Side-chain swaps in a minibinder for an MmcQ/YjbR family protein

The starting design is a helical minibinder of 68 residues, set against a bacterial DNA-binding protein of the MmcQ/YjbR family.

Target sequence: MNLAQLRNYFTTKAGSFEDFPFDETTMVIKIQNKMFALIALEKDPLEISLKCDPYLAESFRTQYKAVSAGYHLNKRHWNSIVLDGSIPNKVVLEMIDHSYQLVFDKLTKKNKAEIEKLIEE

Starting design: QLELLSEDLQKEIIRVAKEYDFDLEKFYRLFFKRMNINEDDSDSENRRAFKEFQREYVRSIFDRKDLQ

In silico complex, binder last:
């Protein structure tokens, strides 16, 4: 999975946008004021941090050597993933979907409604 | 410890940690340790230090190093 494929997939997530709040090489993907993905653009292979249900996060870490706990993040809820090809692209996209949904579910009712209007097609 | 920082900066630290789901205790503790925050620093100096610390904190996520 390359950067162009990731950026394209993020555009399918309603209300998502790119931001560079810390530096030019750490890309953050947000909905409203909440991060759901963090990408290290300088890494080759690319690395991405995604929010994950704690039990599923542990399962992914056991199943995939490329998956580790999110250092400096809320460890119970974040994984960091090396996109070295060892994890099927479909599974990476499912991890992105899961992260998006977890963050979306915690938004205020007002903010959810704003995003849901964008889905009205 | 929190009292070494302006009230607005204290709120900003919490806001940032919540927005990016950082480990708040670790984020706060490492900020004071790494940036050598002390009583003589102005608010503007502390804010500048906080911006630099955020950059270091985020980059270290992918280096898999505890800040040394």
């Amino acid at each position: 999975m390359n950067l162009a494929q990731l950026r394209n997939y993020f555009t399918t997530k309603a209300g998502s946008f790119e931001d560079f709040p810390f530096d030019e090489t750490t890309m953050v993907i947000k909905i409203q004021n909440k991060m759901f993905a963090l990408i290290a653009l300088e890494k080759d292979p690319l690395e991405i941090s995604l929010k994950c249900d704690p039990y599923l996060a542990e399962s992914f870490r056991t199943q995939y050597k490329a998956v580790s706990a999110g250092y400096h993040l809320n460890k119970r809820h974040w994984n960091s993933i090396v996109l070295d090809g060892s994890i099927p692209n479909k599974v990476v996209l499912e991890m992105i979907d899961h992260s998006y949904q977890l963050v979306f579910d915690k938004l205020t009712k007002k903010n959810k409604a704003e995003i849901e209007k964008l889905i009205e097609e | 410890q929190l009292e070494l920082l302006s009230e607005d900066l204290q709120k900003e630290i919490i806001r940032v940690a919540k927005e990016y789901d950082f480990d708040l205790e670790k984020f706060y503790r490492l900020f004071f340790k790494r940036m050598n925050i002390n009583e003589d620093d102005s608010d503007s100096e502390n804010r500048r230090a906080f911006k630099e610390f955020q950059r270091e904190y985020v980059r270290s996520i992918f280096d898999r190093k505890d800040l040394q």

The binder meets the target mainly through two stretches. The end of its first helix and the following loop lie against the target's F22, K30, M35 and N74. Its third helix runs across the target's strand residues T26, L38 and A40, beside the loop bearing Y71, H72 and L73. All structures and effects on binding here are a model's predictions, not measurements. Each candidate is made from the best design so far, the incumbent, and compared with it.

The first candidate carries L67->M, in the binder's tail, where the leucine has no lasting contact with the target. We'd expect binding on par with the incumbent's. Methionine finds no partner either, so the starting design stays.

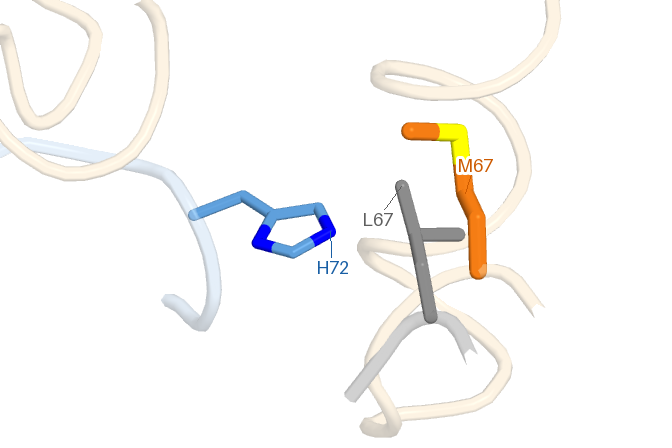
L67->M near the target's H72, with the old side chain in gray, the new one in orange and target residues in blue. Only one of the repeated predictions is pictured each time, with dashes for its possible hydrogen bonds; the text goes by what most predictions agree on, which may be fewer bonds.

Next is D23->A, in the binder's loop after the first helix, where the backbone hydrogen-bonds to that of the target's H72. The change is predicted to be neutral. Alanine keeps the bond, which needs no particular side chain, although a nearby salt bridge from binder D21 to target K51 drops out.

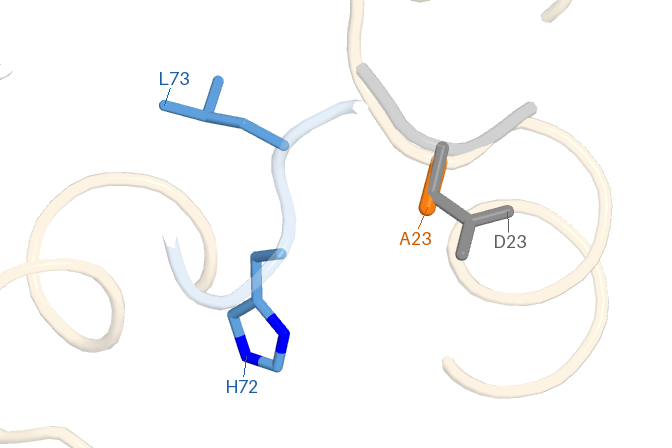
D23->A with the target's H72 and L73.

I61->E puts a charge in the third helix, where isoleucine rests against the target's H72 and L73. The swap appears to leave predicted binding unchanged. Glutamate lies along the same loop and hydrogen-bonds to its backbone at Y71, H72 and L73. These polar contacts may make up for the lost hydrophobic surface, but bring no net gain.

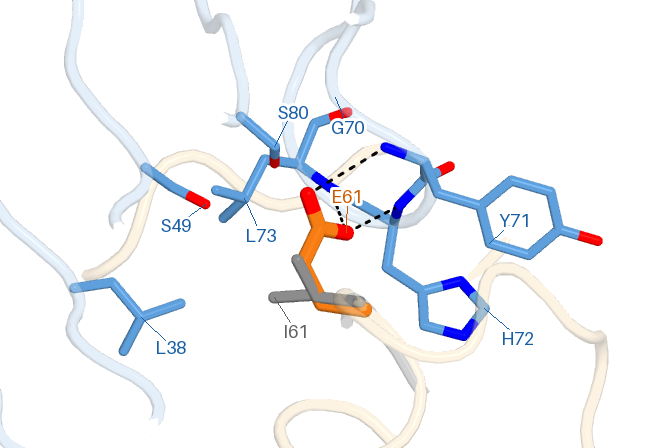
I61->E amid target residues including L38, Y71, H72 and L73.

D63->Q neutralizes a third-helix aspartate that forms a salt bridge with the target's K43. In the model, the candidate binds about as strongly as the incumbent. Glutamine makes no stable contact, suggesting that the bridge contributes little, as is common for ion pairs exposed to water.

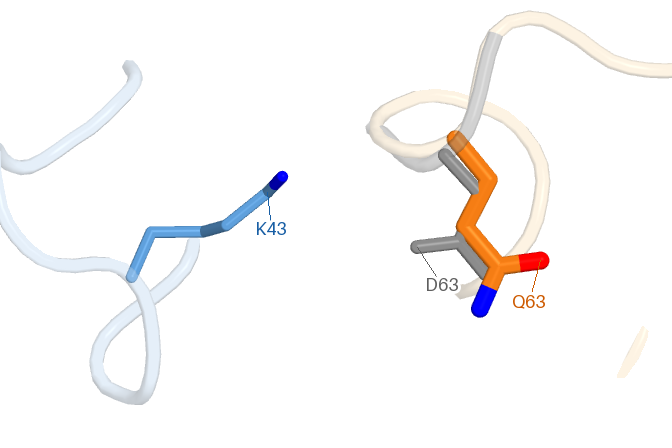
D63->Q with the target's K43.

E19->W replaces a first-helix glutamate that pairs with the target's K30, touches N33 and shares a backbone hydrogen bond with M35. The swap is predicted to preserve affinity. Tryptophan keeps the N33 contact and the backbone bond while giving up the charge pair, which thus also seems dispensable.

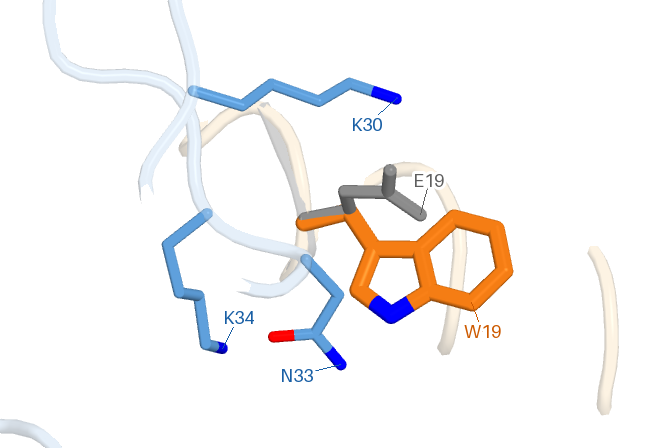
E19->W with the target's K30, N33 and K34.

Y20->T changes the neighboring residue, whose ring nestles among the target's P21, F22, V28, K30 and M35 and whose side chain also offers a hydroxyl; the tyrosine hydrogen-bonds to K30. We'd expect binding far weaker than the incumbent's. The model no longer places the binder with any confidence. Threonine has a hydroxyl too, but is probably much too short to fill this largely hydrophobic site.

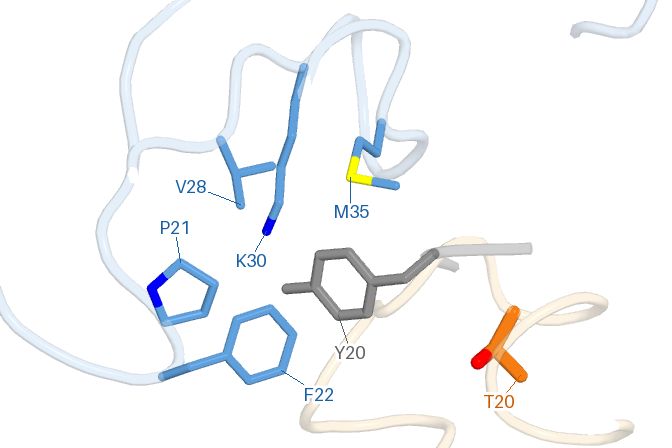
Y20->T, with the variant superimposed on the earlier design's pose, among the target's P21, F22, V28, K30 and M35.

Y57->S alters a third-helix tyrosine that lies against the target's H72 and hydrogen-bonds to its backbone. The change hurts predicted binding. Serine only grazes H72, and the binder's R55, V58 and I61 each lose a contact. The large ring likely helps seat this whole part of the helix.

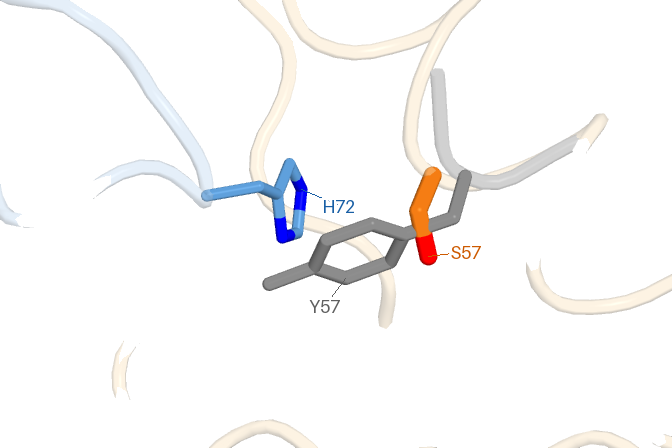
Y57->S with the target's H72.

Y20->I returns to the tyrosine lodged between the target's P21, F22, V28, K30 and M35. This swap appears to compromise binding in the model. Isoleucine still touches F22 and M35, but misses the others and cannot hydrogen-bond to K30. Its greater hydrophobic bulk may explain why it fares less badly than threonine, yet the site seems to need tyrosine's reach.

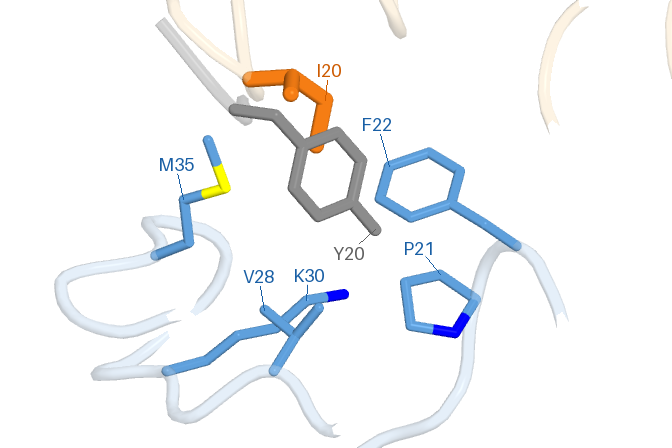
Y20->I with the target's P21, F22, V28, K30 and M35.

R59->K exchanges one positive residue for another in the third helix, where arginine forms a salt bridge with the target's D23. The candidate is computed to bind more strongly than the incumbent. Lysine keeps that bridge, adds one to the target's E42 and hydrogen-bonds to its T25 and T26. The compact amino group probably fits among these oxygen-bearing residues better than arginine's broad, flat tip. This candidate becomes the incumbent.

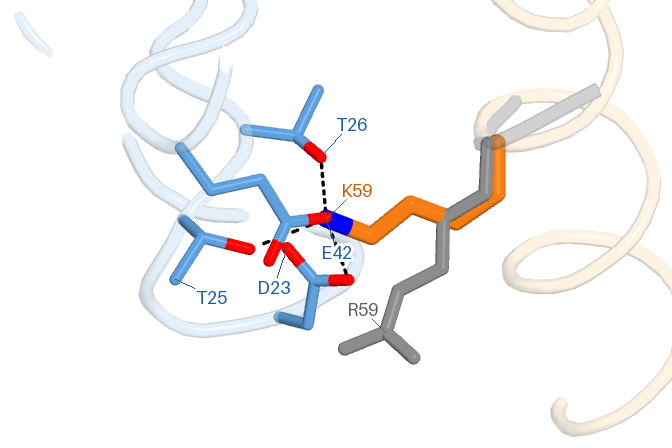
R59->K with the target's D23, T25, T26 and E42.

S60->G removes the next side chain along the helix, a serine hydrogen-bonded to the target's H72. The swap is predicted to enhance affinity. Glycine only brushes the target's Y71 and H72, but binder Y57 gains a backbone hydrogen bond to H72 and binder I61 reaches the target's L38. Binder K26 loses its hydrogen bond to H72, and V58 its contact with L38. Glycine usually destabilizes a helix, so the likely compensation is room for a closer fit against the target loop. The incumbent now carries R59->K/S60->G.

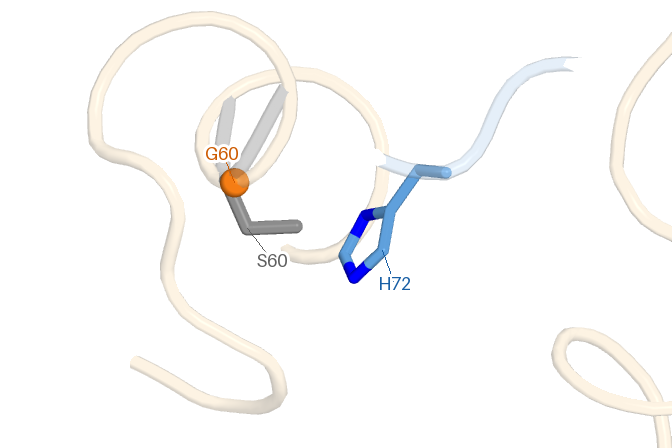
S60->G with the target's H72.

Y57->Q replaces the tyrosine that now holds the target's H72 through both packing and hydrogen bonds. For this candidate we'd expect much weaker binding. Glutamine still touches and hydrogen-bonds to H72, but binder K26 slips off that histidine and comes near the like charge of target K75, while binder I61 leaves L38. Together with the serine result, this suggests that polar groups cannot stand in for the aromatic ring.

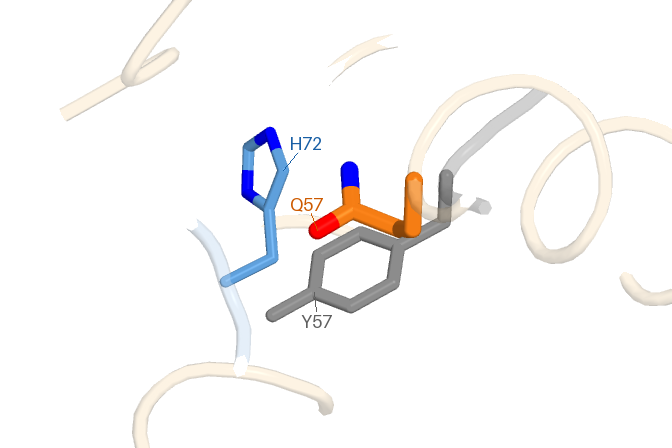
Y57->Q with the target's H72.

F22->R changes the binder's loop phenylalanine, which sits against the target's own F22 and its L73. The change severely hurts predicted binding. No reliable placement of the binder emerges, presumably because a charged group is costly to bury between these nonpolar side chains.

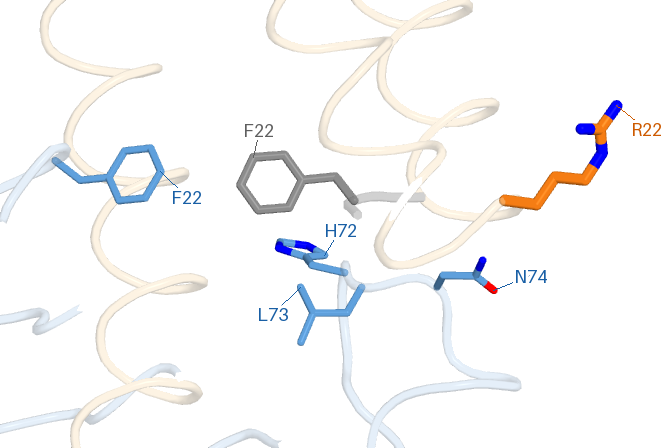
F22->R, with the variant superimposed on the earlier design's pose, beside the target's F22, H72, L73 and N74.

K18->E reverses a charge in the first helix, at a lysine that by now only skims the target's K34. The swap appears neutral in the model. Glutamate is just as marginal a contact, and seems too remote to profit from the opposite charge.

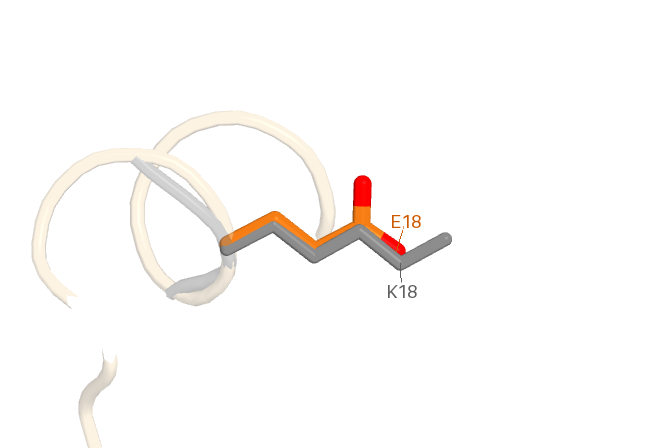
K18->E, with no target residue close enough to be drawn.

G60->Y installs a large ring where the binder's glycine lightly touches the target's Y71 and H72. The candidate is predicted to bind far less strongly than the incumbent. Tyrosine does press against H72, but binder K65 loses its backbone hydrogen bond to that residue, and binder D21 its packing against target N74. With glycine ahead of both serine and tyrosine, bulk here probably obstructs the surrounding fit.

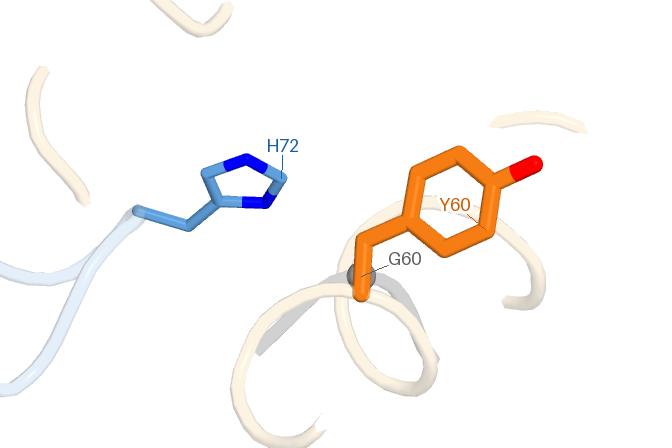
G60->Y with the target's H72.

L30->H alters a leucine in the binder's second helix that leans on the target's H72. The swap is predicted to reduce affinity. The new histidine scarcely reaches H72, so the leucine seems to provide nonpolar cover that a more polar ring does not.

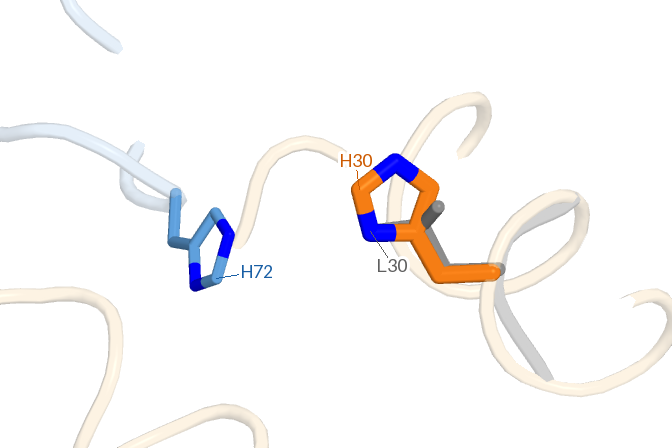
L30->H with the target's H72.

E19->Q removes the charge from the binder glutamate paired with the target's K30. We'd expect binding to match the incumbent's. Glutamine hydrogen-bonds to the backbone of the target's N33 instead. As with tryptophan, losing the salt bridge has no evident cost, and glutamate stays.

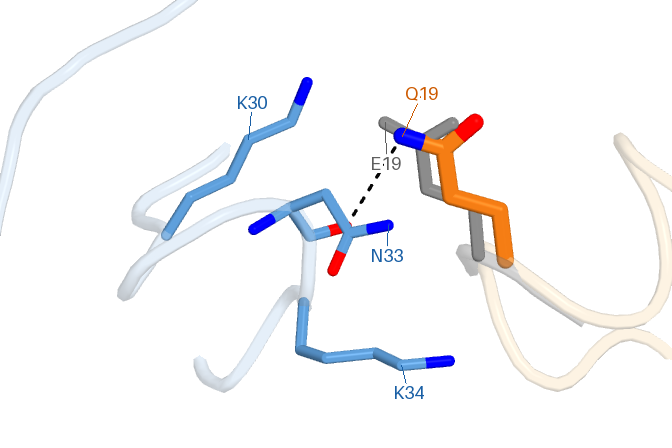
E19->Q with the target's K30, N33 and K34.

L67->P stiffens the binder's tail at a leucine that still lacks a consistent partner. The change is neutral for predicted binding. Proline just grazes the target's H72, and a hydrogen bond to that residue passes from binder K65 to D66. The tail seems able to rearrange at little cost.

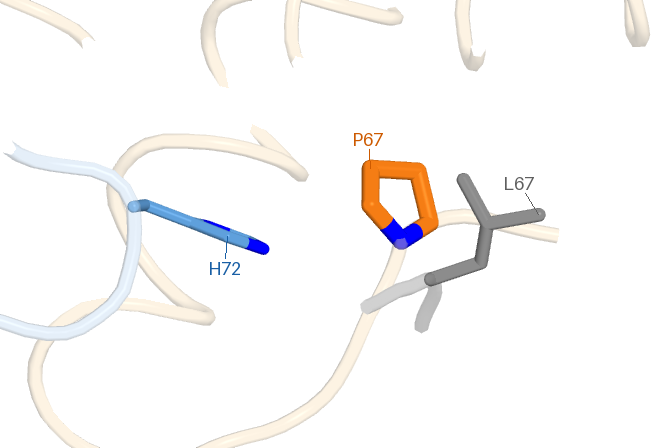
L67->P with the target's H72.

F62->E replaces a third-helix phenylalanine that covers the target's L38, A40 and E47. The swap appears to compromise modelled binding heavily. Glutamate abandons that patch and hydrogen-bonds to the target's H72, while binder I61 loses touch with L38 and H72. A carboxylate is probably unwelcome on a nonpolar surface bordered by another acid.

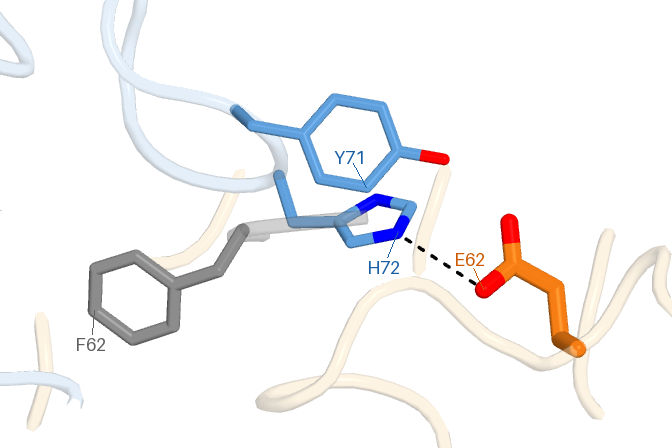
F62->E, with the old binder superimposed on the new pose, near the target's Y71 and H72.

The best design overall is therefore R59->K/S60->G. It is predicted to bind far better than the starting design, and its interface is modelled with confidence.

Final design: QLELLSEDLQKEIIRVAKEYDFDLEKFYRLFFKRMNINEDDSDSENRRAFKEFQREYVKGIFDRKDLQ

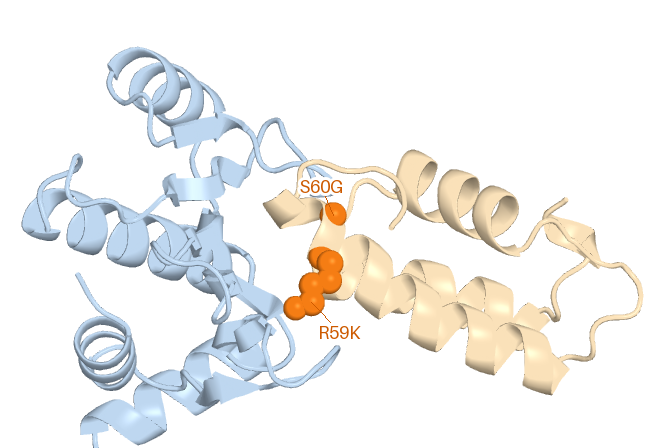
The whole final complex, with the target in pale blue, the binder in pale orange and the side chains that differ from the start as orange spheres.

For this target, the predictions favor a binder anchored by aromatic side chains. Binder Y20 fills the site between the target's P21, F22, V28, K30 and M35. Binder F22 meets the target's F22 and L73, binder F62 covers L38 and A40, and binder Y57, helped by L30, holds H72. The predictions also favor lysine at binder position 59, facing the target's D23, T25, T26 and E42, and glycine at position 60, leaving room beside H72.

They weigh against smaller or more polar replacements for the aromatic anchors, charges at binder positions 22 and 62, histidine at 30 and bulk at 60. Binder positions 18, 19, 23, 61, 63 and 67 tolerate the swaps tried, with no predicted gain.